The target is bacterial dihydropteroate synthase.

Target sequence: MHIPHQFICGKYQLDLTRPHVMGIVNVTPDSFSDGGRYASTELAVSHALQLAAEGADILDIGGESTRPNATPVGLEEELSRVIPVIERLAKEVEVPLSIDTYKPEVMREAVKAGAAIINDIRGLQEPGAVAVAAETNAGICIMHMQGTPQTMQQNPVYEDVVAEVRAFLLERLQACEAAGIPAERIVLDPGFGFGKRTVHNIALLNGLPDILELGRPLLVGLSRKSVLGQIVGSDVDQRLHASLAASVIAAMKGGRIIRVHDVKATVDALKVVNAVVTA

Starting minibinder: DDDDVDIDLDLLRRRARRRLAAAGDDDDDGYFQIDYMVRYLRELRRRVRRARRRGDRRRYDEARELFLGVLRFLYEEFGLTEEDEEEARRRR

Predicted starting complex, target first:
Amino acid sequence: MHIPHQFICGKYQLDLTRPHVMGIVNVTPDSFSDGGRYASTELAVSHALQLAAEGADILDIGGESTRPNATPVGLEEELSRVIPVIERLAKEVEVPLSIDTYKPEVMREAVKAGAAIINDIRGLQEPGAVAVAAETNAGICIMHMQGTPQTMQQNPVYEDVVAEVRAFLLERLQACEAAGIPAERIVLDPGFGFGKRTVHNIALLNGLPDILELGRPLLVGLSRKSVLGQIVGSDVDQRLHASLAASVIAAMKGGRIIRVHDVKATVDALKVVNAVVTA
Amino acid sequence: DDDDVDIDLDLLRRRARRRLAAAGDDDDDGYFQIDYMVRYLRELRRRVRRARRRGDRRRYDEARELFLGVLRFLYEEFGLTEEDEEEARRRR
């Protein structure tokens, strides 16, 4: 089976013949003072620079939590969190920056500020999102989620989770192509932990090759997630080794962008994968 | 004596993480945000103390303001209370 390996994202052309590491950067909210706003930007930039130094191939910048009980963030507040960080990092790192958002205006402003990838947990379903993505040259990640962040873990139900996720991602891929977005700008994300029980997440990891049949590279985010804790019987602090195992499994099954908190450890693990597969 | 930065950051880390866990959100990136913020607060505290020793008022004010801003965010985002702050300052 041929694994698609070209990912075009703004001025970048990523060669995904080797797995790439996407480092997670969550931007803190603005505080009540000018010093607070400066502090949140400095914190996020410092974190991102450390991840780049550890070997991250992509830095994923998010200003709104996707956790089930998170308070929604308004448009202006999300912009105030992420745009200063992206502007600073665009001048300080060589790797592509990804904006983690579902809001079309945030996509537009982040790309103007220097983001090269739009990472949307809602699969570009927000009205206007596909149109904004088509206006840019950014790479696009489309993710599957059943429900919303607030409802997704209440009672997720599937008859065949691999087939249903694949069908959803196919429909969203077709919507992007219909809007004139070339396939080389699109990667697909099964949405591990987004509206899914442990059995669903395990089935999706095993079934990654079936999703690859859609013909686009896969982004996999399993880092420190509860499915791993349920498998090994550990709290989030003790999930590093399980996370590395999941990353290696994902890469061996065709995952090509691995989204993680533990960048240096994952880079090292994937170097071993690459050394083996190219021996 | 830097009363503004003299706070038990380990206590605050544990309390913030406990509050996040009580919300039942095991997959929350907030755990990593808390740990990174506490690490940064420790670095900022070192900068405050160094600038005080050197009489460098500008660097002292900058580092202190950053420290307080990040600390305030930790309180607001992760549900820490005035009681948590009072206890953390008494333990220092």

All structures and binding changes described here are computational predictions, and none has been confirmed by measurement.

## Candidate 1: D27->K and E77->H

Binder D27, in a loop, touches target K225 and hydrogen-bonds to target S226, while E77, on helix 3, forms a salt bridge with target R67. Together, the substitutions lower predicted affinity, so the starting design remains the incumbent, the best so far. The candidate cannot be placed reliably on the target. Lysine may be repelled by target K225, but neither substitution is tested alone.

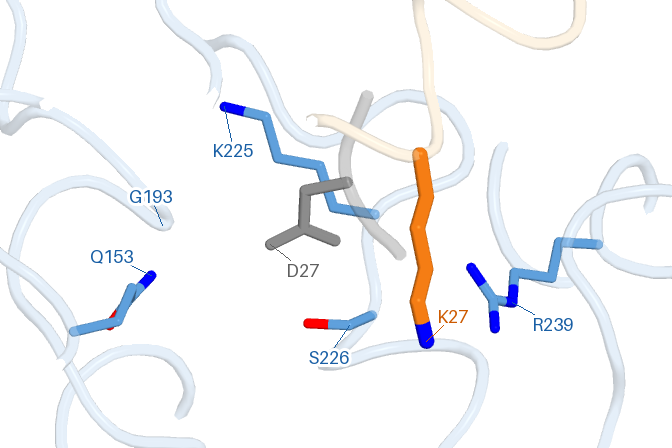
D27->K, laid onto the earlier pose near target K225 and S226, with the old side chain gray, the new one orange and target residues blue. Only one of the repeated predictions is pictured each time, with dashes for its possible hydrogen bonds; some don't hold up in repeat predictions, and the text doesn't count them.

## Candidate 2: D29->E and F32->R

On binder helix 2, D29 hydrogen-bonds to target N26 and H261, and F32 rests against target R224, V236 and H261. This candidate gives a large predicted loss of affinity. Its binding geometry is uncertain. A longer acid could misalign the hydrogen bonds, or arginine could be unwelcome beside target R224.

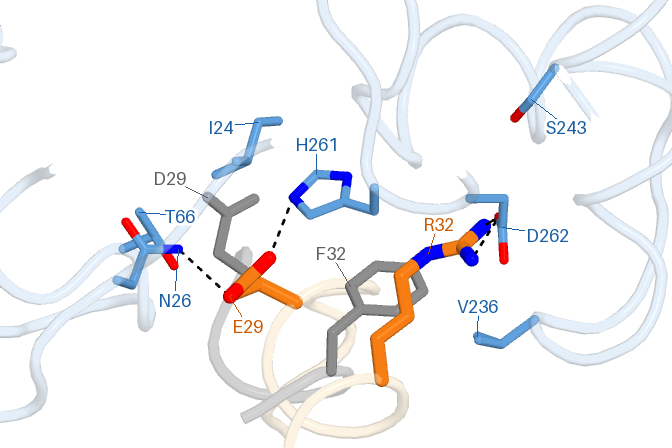
D29->E and F32->R, with target N26, V236 and H261.

## Candidate 3: E77->Y

Binder E77, the salt-bridge partner of target R67, now changes alone. Given E77->Y, the model expects greatly improved binding, and this becomes the incumbent. Tyrosine gives up the salt bridge to lie against target P29, and nearby binder F73 gains contact with target F32. Aromatic rings pack well on proline, which probably outweighs an ion pair that must compete with water.

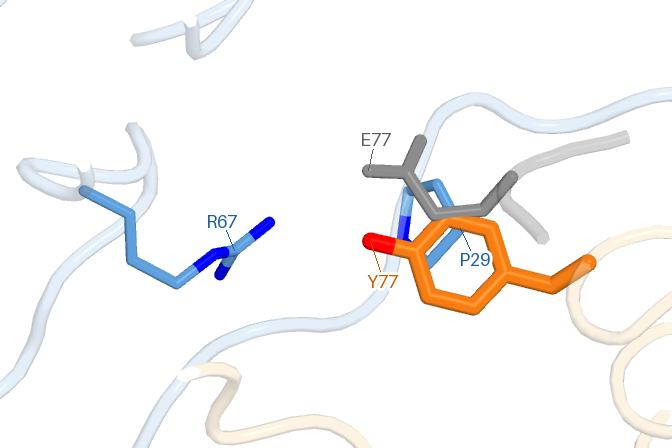
E77->Y, with target P29 and R67.

## Candidate 4: Y36->L

Binder Y36, on helix 2, touches L43, S46 and H47 of a target helix and hydrogen-bonds to that serine. Against Y36->L, the incumbent holds a large predicted advantage. Leucine keeps target L43 and H47 but loses S46, and binder F32, M37 and F73 each lose a contact. The cost may come from how leucine fits and unsettles its neighbors, so it does not show that the hydrogen bond is essential.

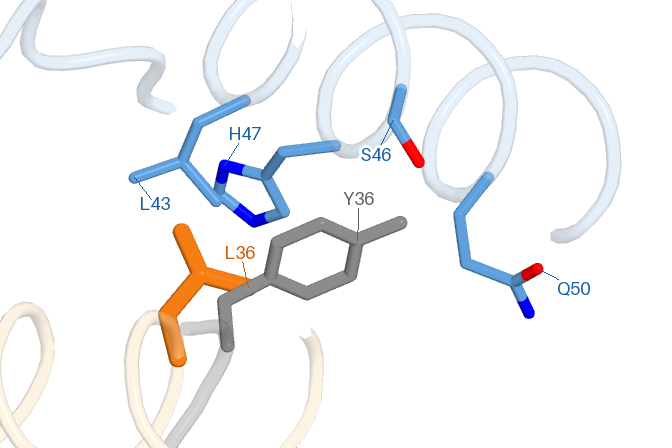
Y36->L, with target L43, S46 and H47.

## Candidate 5: R17->L

Binder R17, on helix 1, forms a salt bridge with target D237. Substituting leucine lowers predicted affinity. L17 finds no lasting partner, and although binder D27 and D28 gain contacts, binder F32, F73 and E76 lose some. The likely cost is the charge pair, which a shorter, neutral side chain cannot supply.

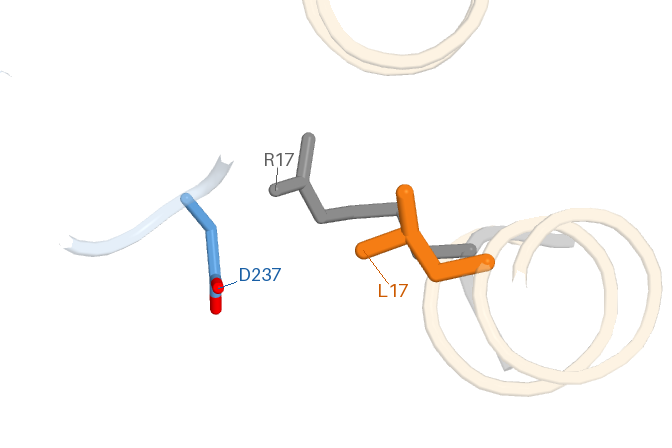
R17->L, with target D237.

## Candidate 6: Y40->W

Binder Y40, on helix 2, lies against target E42, L43 and S46. Y40->W brings a large predicted loss of affinity. Tryptophan retains target L43 and S46 but loses E42, while binder L66 parts from target Y38. The double ring is probably too bulky to sit here without disturbing adjacent packing.

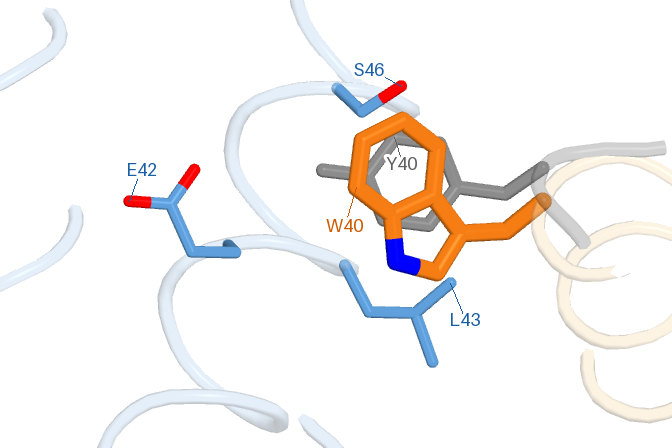
Y40->W, with target E42, L43 and S46.

## Candidate 7: D26->R

Binder loop residue D26 touches target S226 and forms a salt bridge with target R239. Given D26->R, the model expects greatly diminished binding. The arginine only grazes target V236 and R239. Reversing the charge removes an attraction and brings two positive groups together, which plausibly explains the loss.

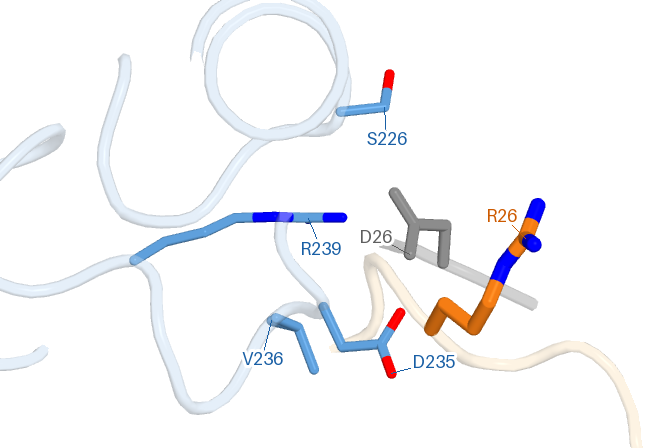
D26->R, with target S226, V236 and R239.

## Candidate 8: V70->I

Binder V70, on helix 3, just brushes target A39. Comparing V70->I with the incumbent, predicted binding favors the incumbent. Isoleucine reaches target L43, but binder F73 loses target G36, A39 and S40. The extra carbon may act as a wedge, creating a local contact at the expense of packing one helical turn away.

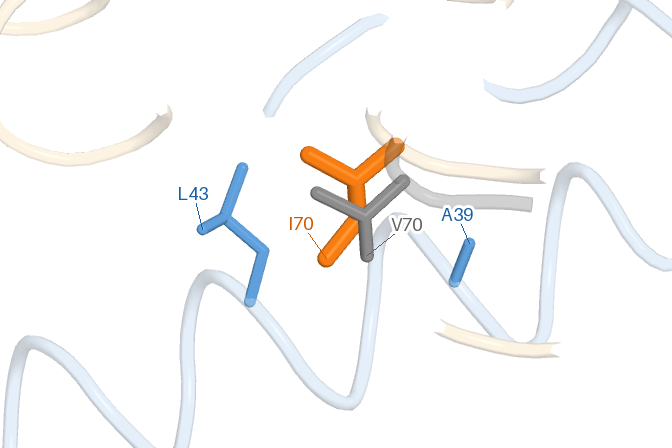
V70->I, with target A39 and L43.

## Candidate 9: Y40->T

Binder Y40, whose ring meets target E42, L43 and S46, now becomes threonine. This sharply lowers predicted affinity, and no dependable bound arrangement emerges. Threonine is probably too short to cover that surface, and its branching near the backbone suits helices poorly. Taken with tryptophan, it suggests a position sensitive to size in both directions.

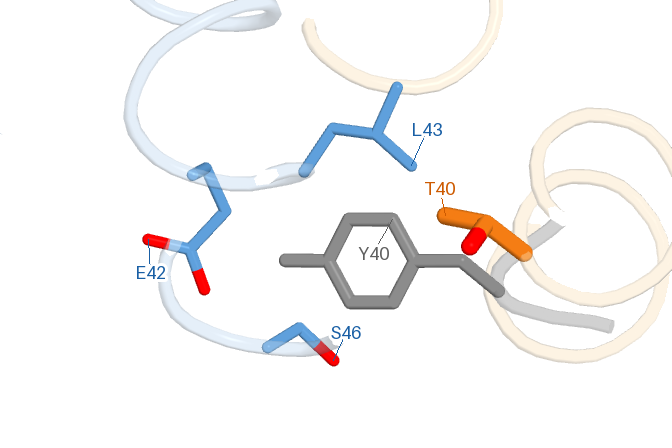
Y40->T, with target E42, L43 and S46.

## Candidate 10: D27->N and D28->W

Binder D27 hydrogen-bonds to the side chain and backbone of target S226, while D28, at the start of helix 2, lightly touches target R67. The pair gives a predicted loss of affinity. N27 shifts to target R67 and W28 meets target V236 and H261, while binder D26, F32 and F73 each lose a contact. The new packing seems not to repay the lost hydrogen bonds and contacts, though either substitution could be responsible.

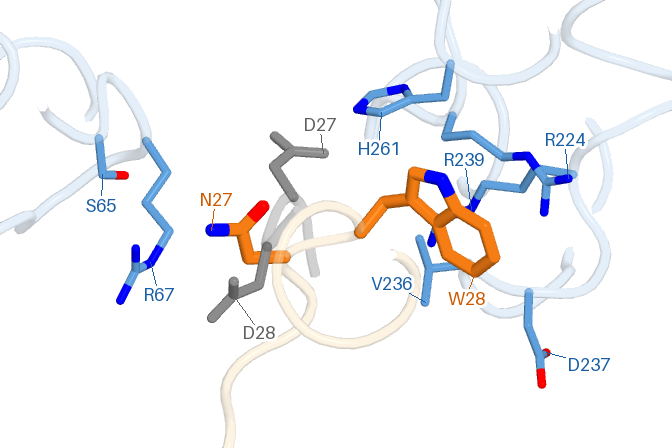
D27->N and D28->W, with target R67, V236 and H261.

## Candidate 11: D27->Y and V70->F

Binder D27 holds target S226 through hydrogen bonds, and binder V70 sits at the edge of target A39. Given aromatic rings at both positions, the model expects much weaker binding. It offers no trustworthy pose from which to read contacts. Lost hydrogen bonding at 27 and crowding at 70 would both fit the earlier candidates.

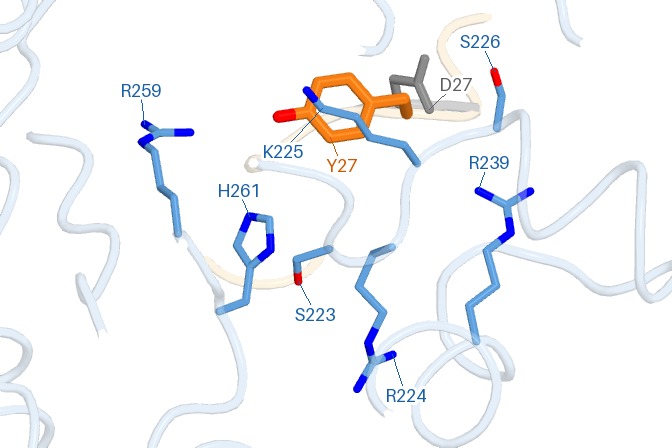
D27->Y, with target K225, S226 and R239.

## Candidate 12: L66->D and R72->H

On binder helix 3, L66 nestles against target Y38, A39 and E42, whereas R72 has no persistent target contact. Against this pair, the incumbent has a large predicted advantage. Neither new residue engages the target steadily, and binder F73 loses target F32 and A39. Aspartate is the likelier cause, since it replaces nonpolar packing with a negative charge near target E42, but an effect of R72->H cannot be excluded.

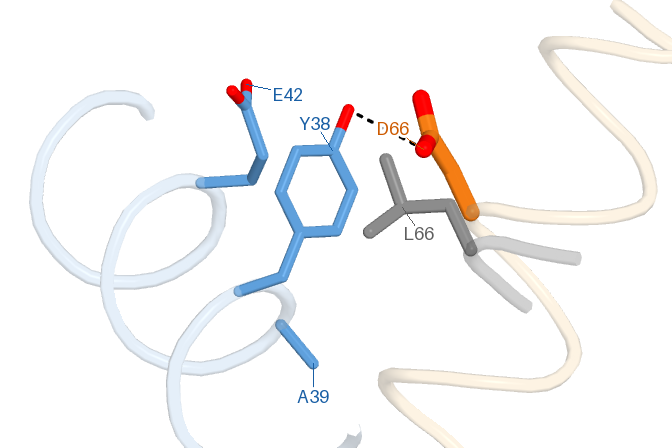
L66->D, with target Y38, A39 and E42.

## Candidate 13: Y36->V and Y40->F

Binder Y36 touches target L43 and H47 and hydrogen-bonds to target S46, while binder Y40 covers target E42, L43 and S46. Together, the substitutions raise predicted affinity, and both join Y77 in the incumbent. V36 touches only target H47, and F40 keeps the tyrosine's partners. Binder D28 gains target R224, while binder F32 loses target V236.

Position 40 apparently needs the ring more than the hydroxyl, and the hydrogen bond from position 36 is dispensable in this setting. Neither substitution can be credited alone, and the contacts do not explain why this pair fares so much better than Y36->L.

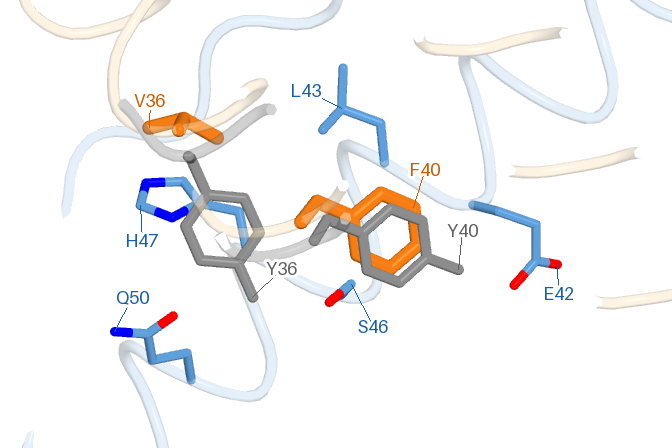
Y36->V and Y40->F, with target E42, L43, S46 and H47.

## Candidate 14: F32->Y

Binder F32 now sits against target H47, R224 and H261. F32->Y gives roughly equal predicted affinity, so the incumbent keeps phenylalanine. Tyrosine preserves those contacts and adds hydrogen bonds to target H47 and the backbone of target H261. These may only repay the cost of taking the hydroxyl out of water.

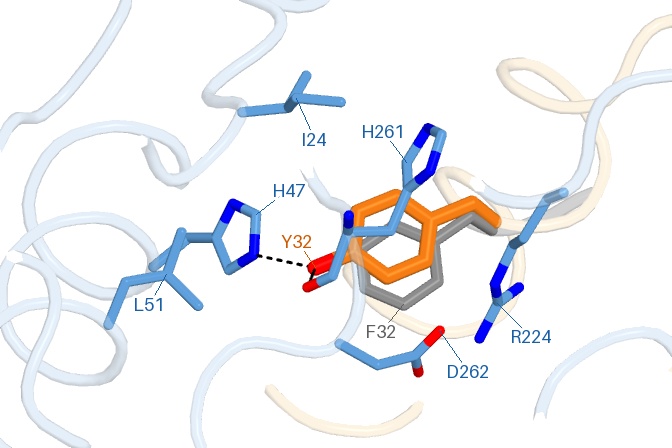
F32->Y, with target H47, R224 and H261.

## Candidate 15: F73->L

Binder F73, on helix 3, contacts target S31, G36, A39 and S40. Given F73->L, the model expects improved binding, and the substitution is carried forward. Leucine keeps target A39 and S40 and trades S31 and G36 for D30. A smaller, more flexible side chain may fit better between the target's loop and helix, although the contacts alone do not settle this.

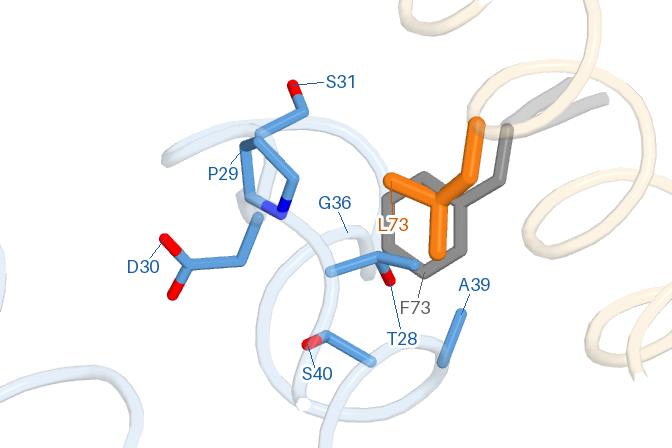
F73->L, with target D30, S31, G36, A39 and S40.

## Candidate 16: R13->E and G30->A

Binder R13, on helix 1, makes glancing contact with target D237, and binder G30, on helix 2, has no stable target partner. Predicted binding is about tied with the incumbent, which stays. Neither E13 nor A30 holds a target contact, suggesting that both positions contribute little to the interface.

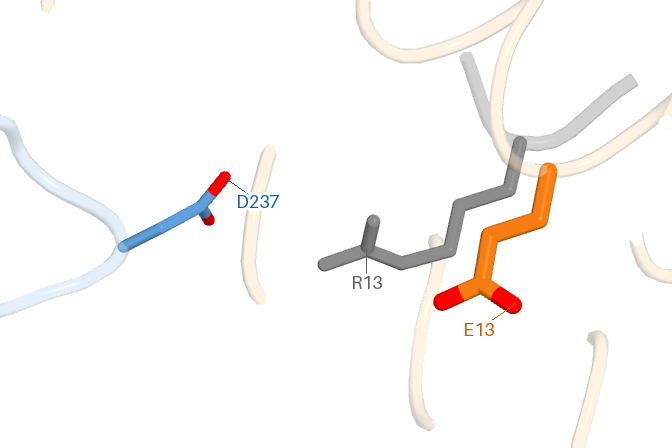
R13->E, with target D237.

## The resulting design

The best design is candidate 15, which carries Y36->V, Y40->F, F73->L and E77->Y. It is predicted to bind far better than the start, and its interface is modelled with confidence.

Final sequence: DDDDVDIDLDLLRRRARRRLAAAGDDDDDGYFQIDVMVRFLRELRRRVRRARRRGDRRRYDEARELFLGVLRLLYEYFGLTEEDEEEARRRR

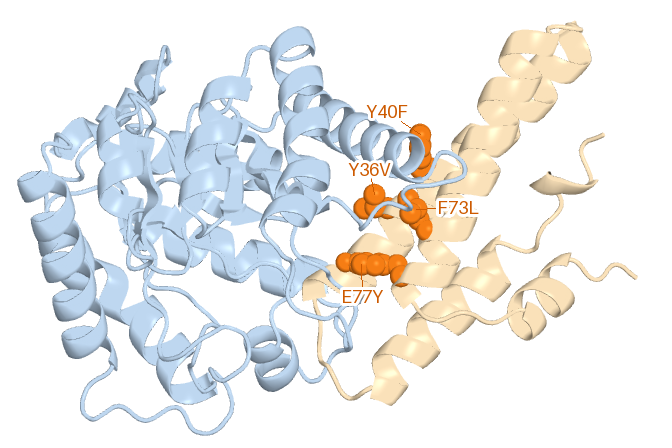
The final complex, with the target pale blue, the binder pale orange and side chains that differ from the start as orange spheres.

## What this target wants

The predictions favor closely fitted nonpolar packing along the target helix from Y38 to H47. On the binder, that means a single aromatic ring at 40, leucine at 66 and 73, and valine at 36 when paired with F40. They also favor tyrosine at 77 against target P29, and accept phenylalanine or tyrosine at 32 beside target R224 and H261.

Around this packing, they favor complementary charges: binder R17 opposite target D237, and binder D26 opposite target R239. Aspartates at binder 27 and 29 also seem worth keeping, though they change only in paired substitutions.

The predictions argue against reversing the charge at binder 26 or removing it at 17, against tryptophan or threonine at 40, leucine at 36 alongside Y40, extra bulk at 70, and probably an acid at 66. Added contacts do not reliably improve predicted affinity, particularly when they displace a neighbor's packing.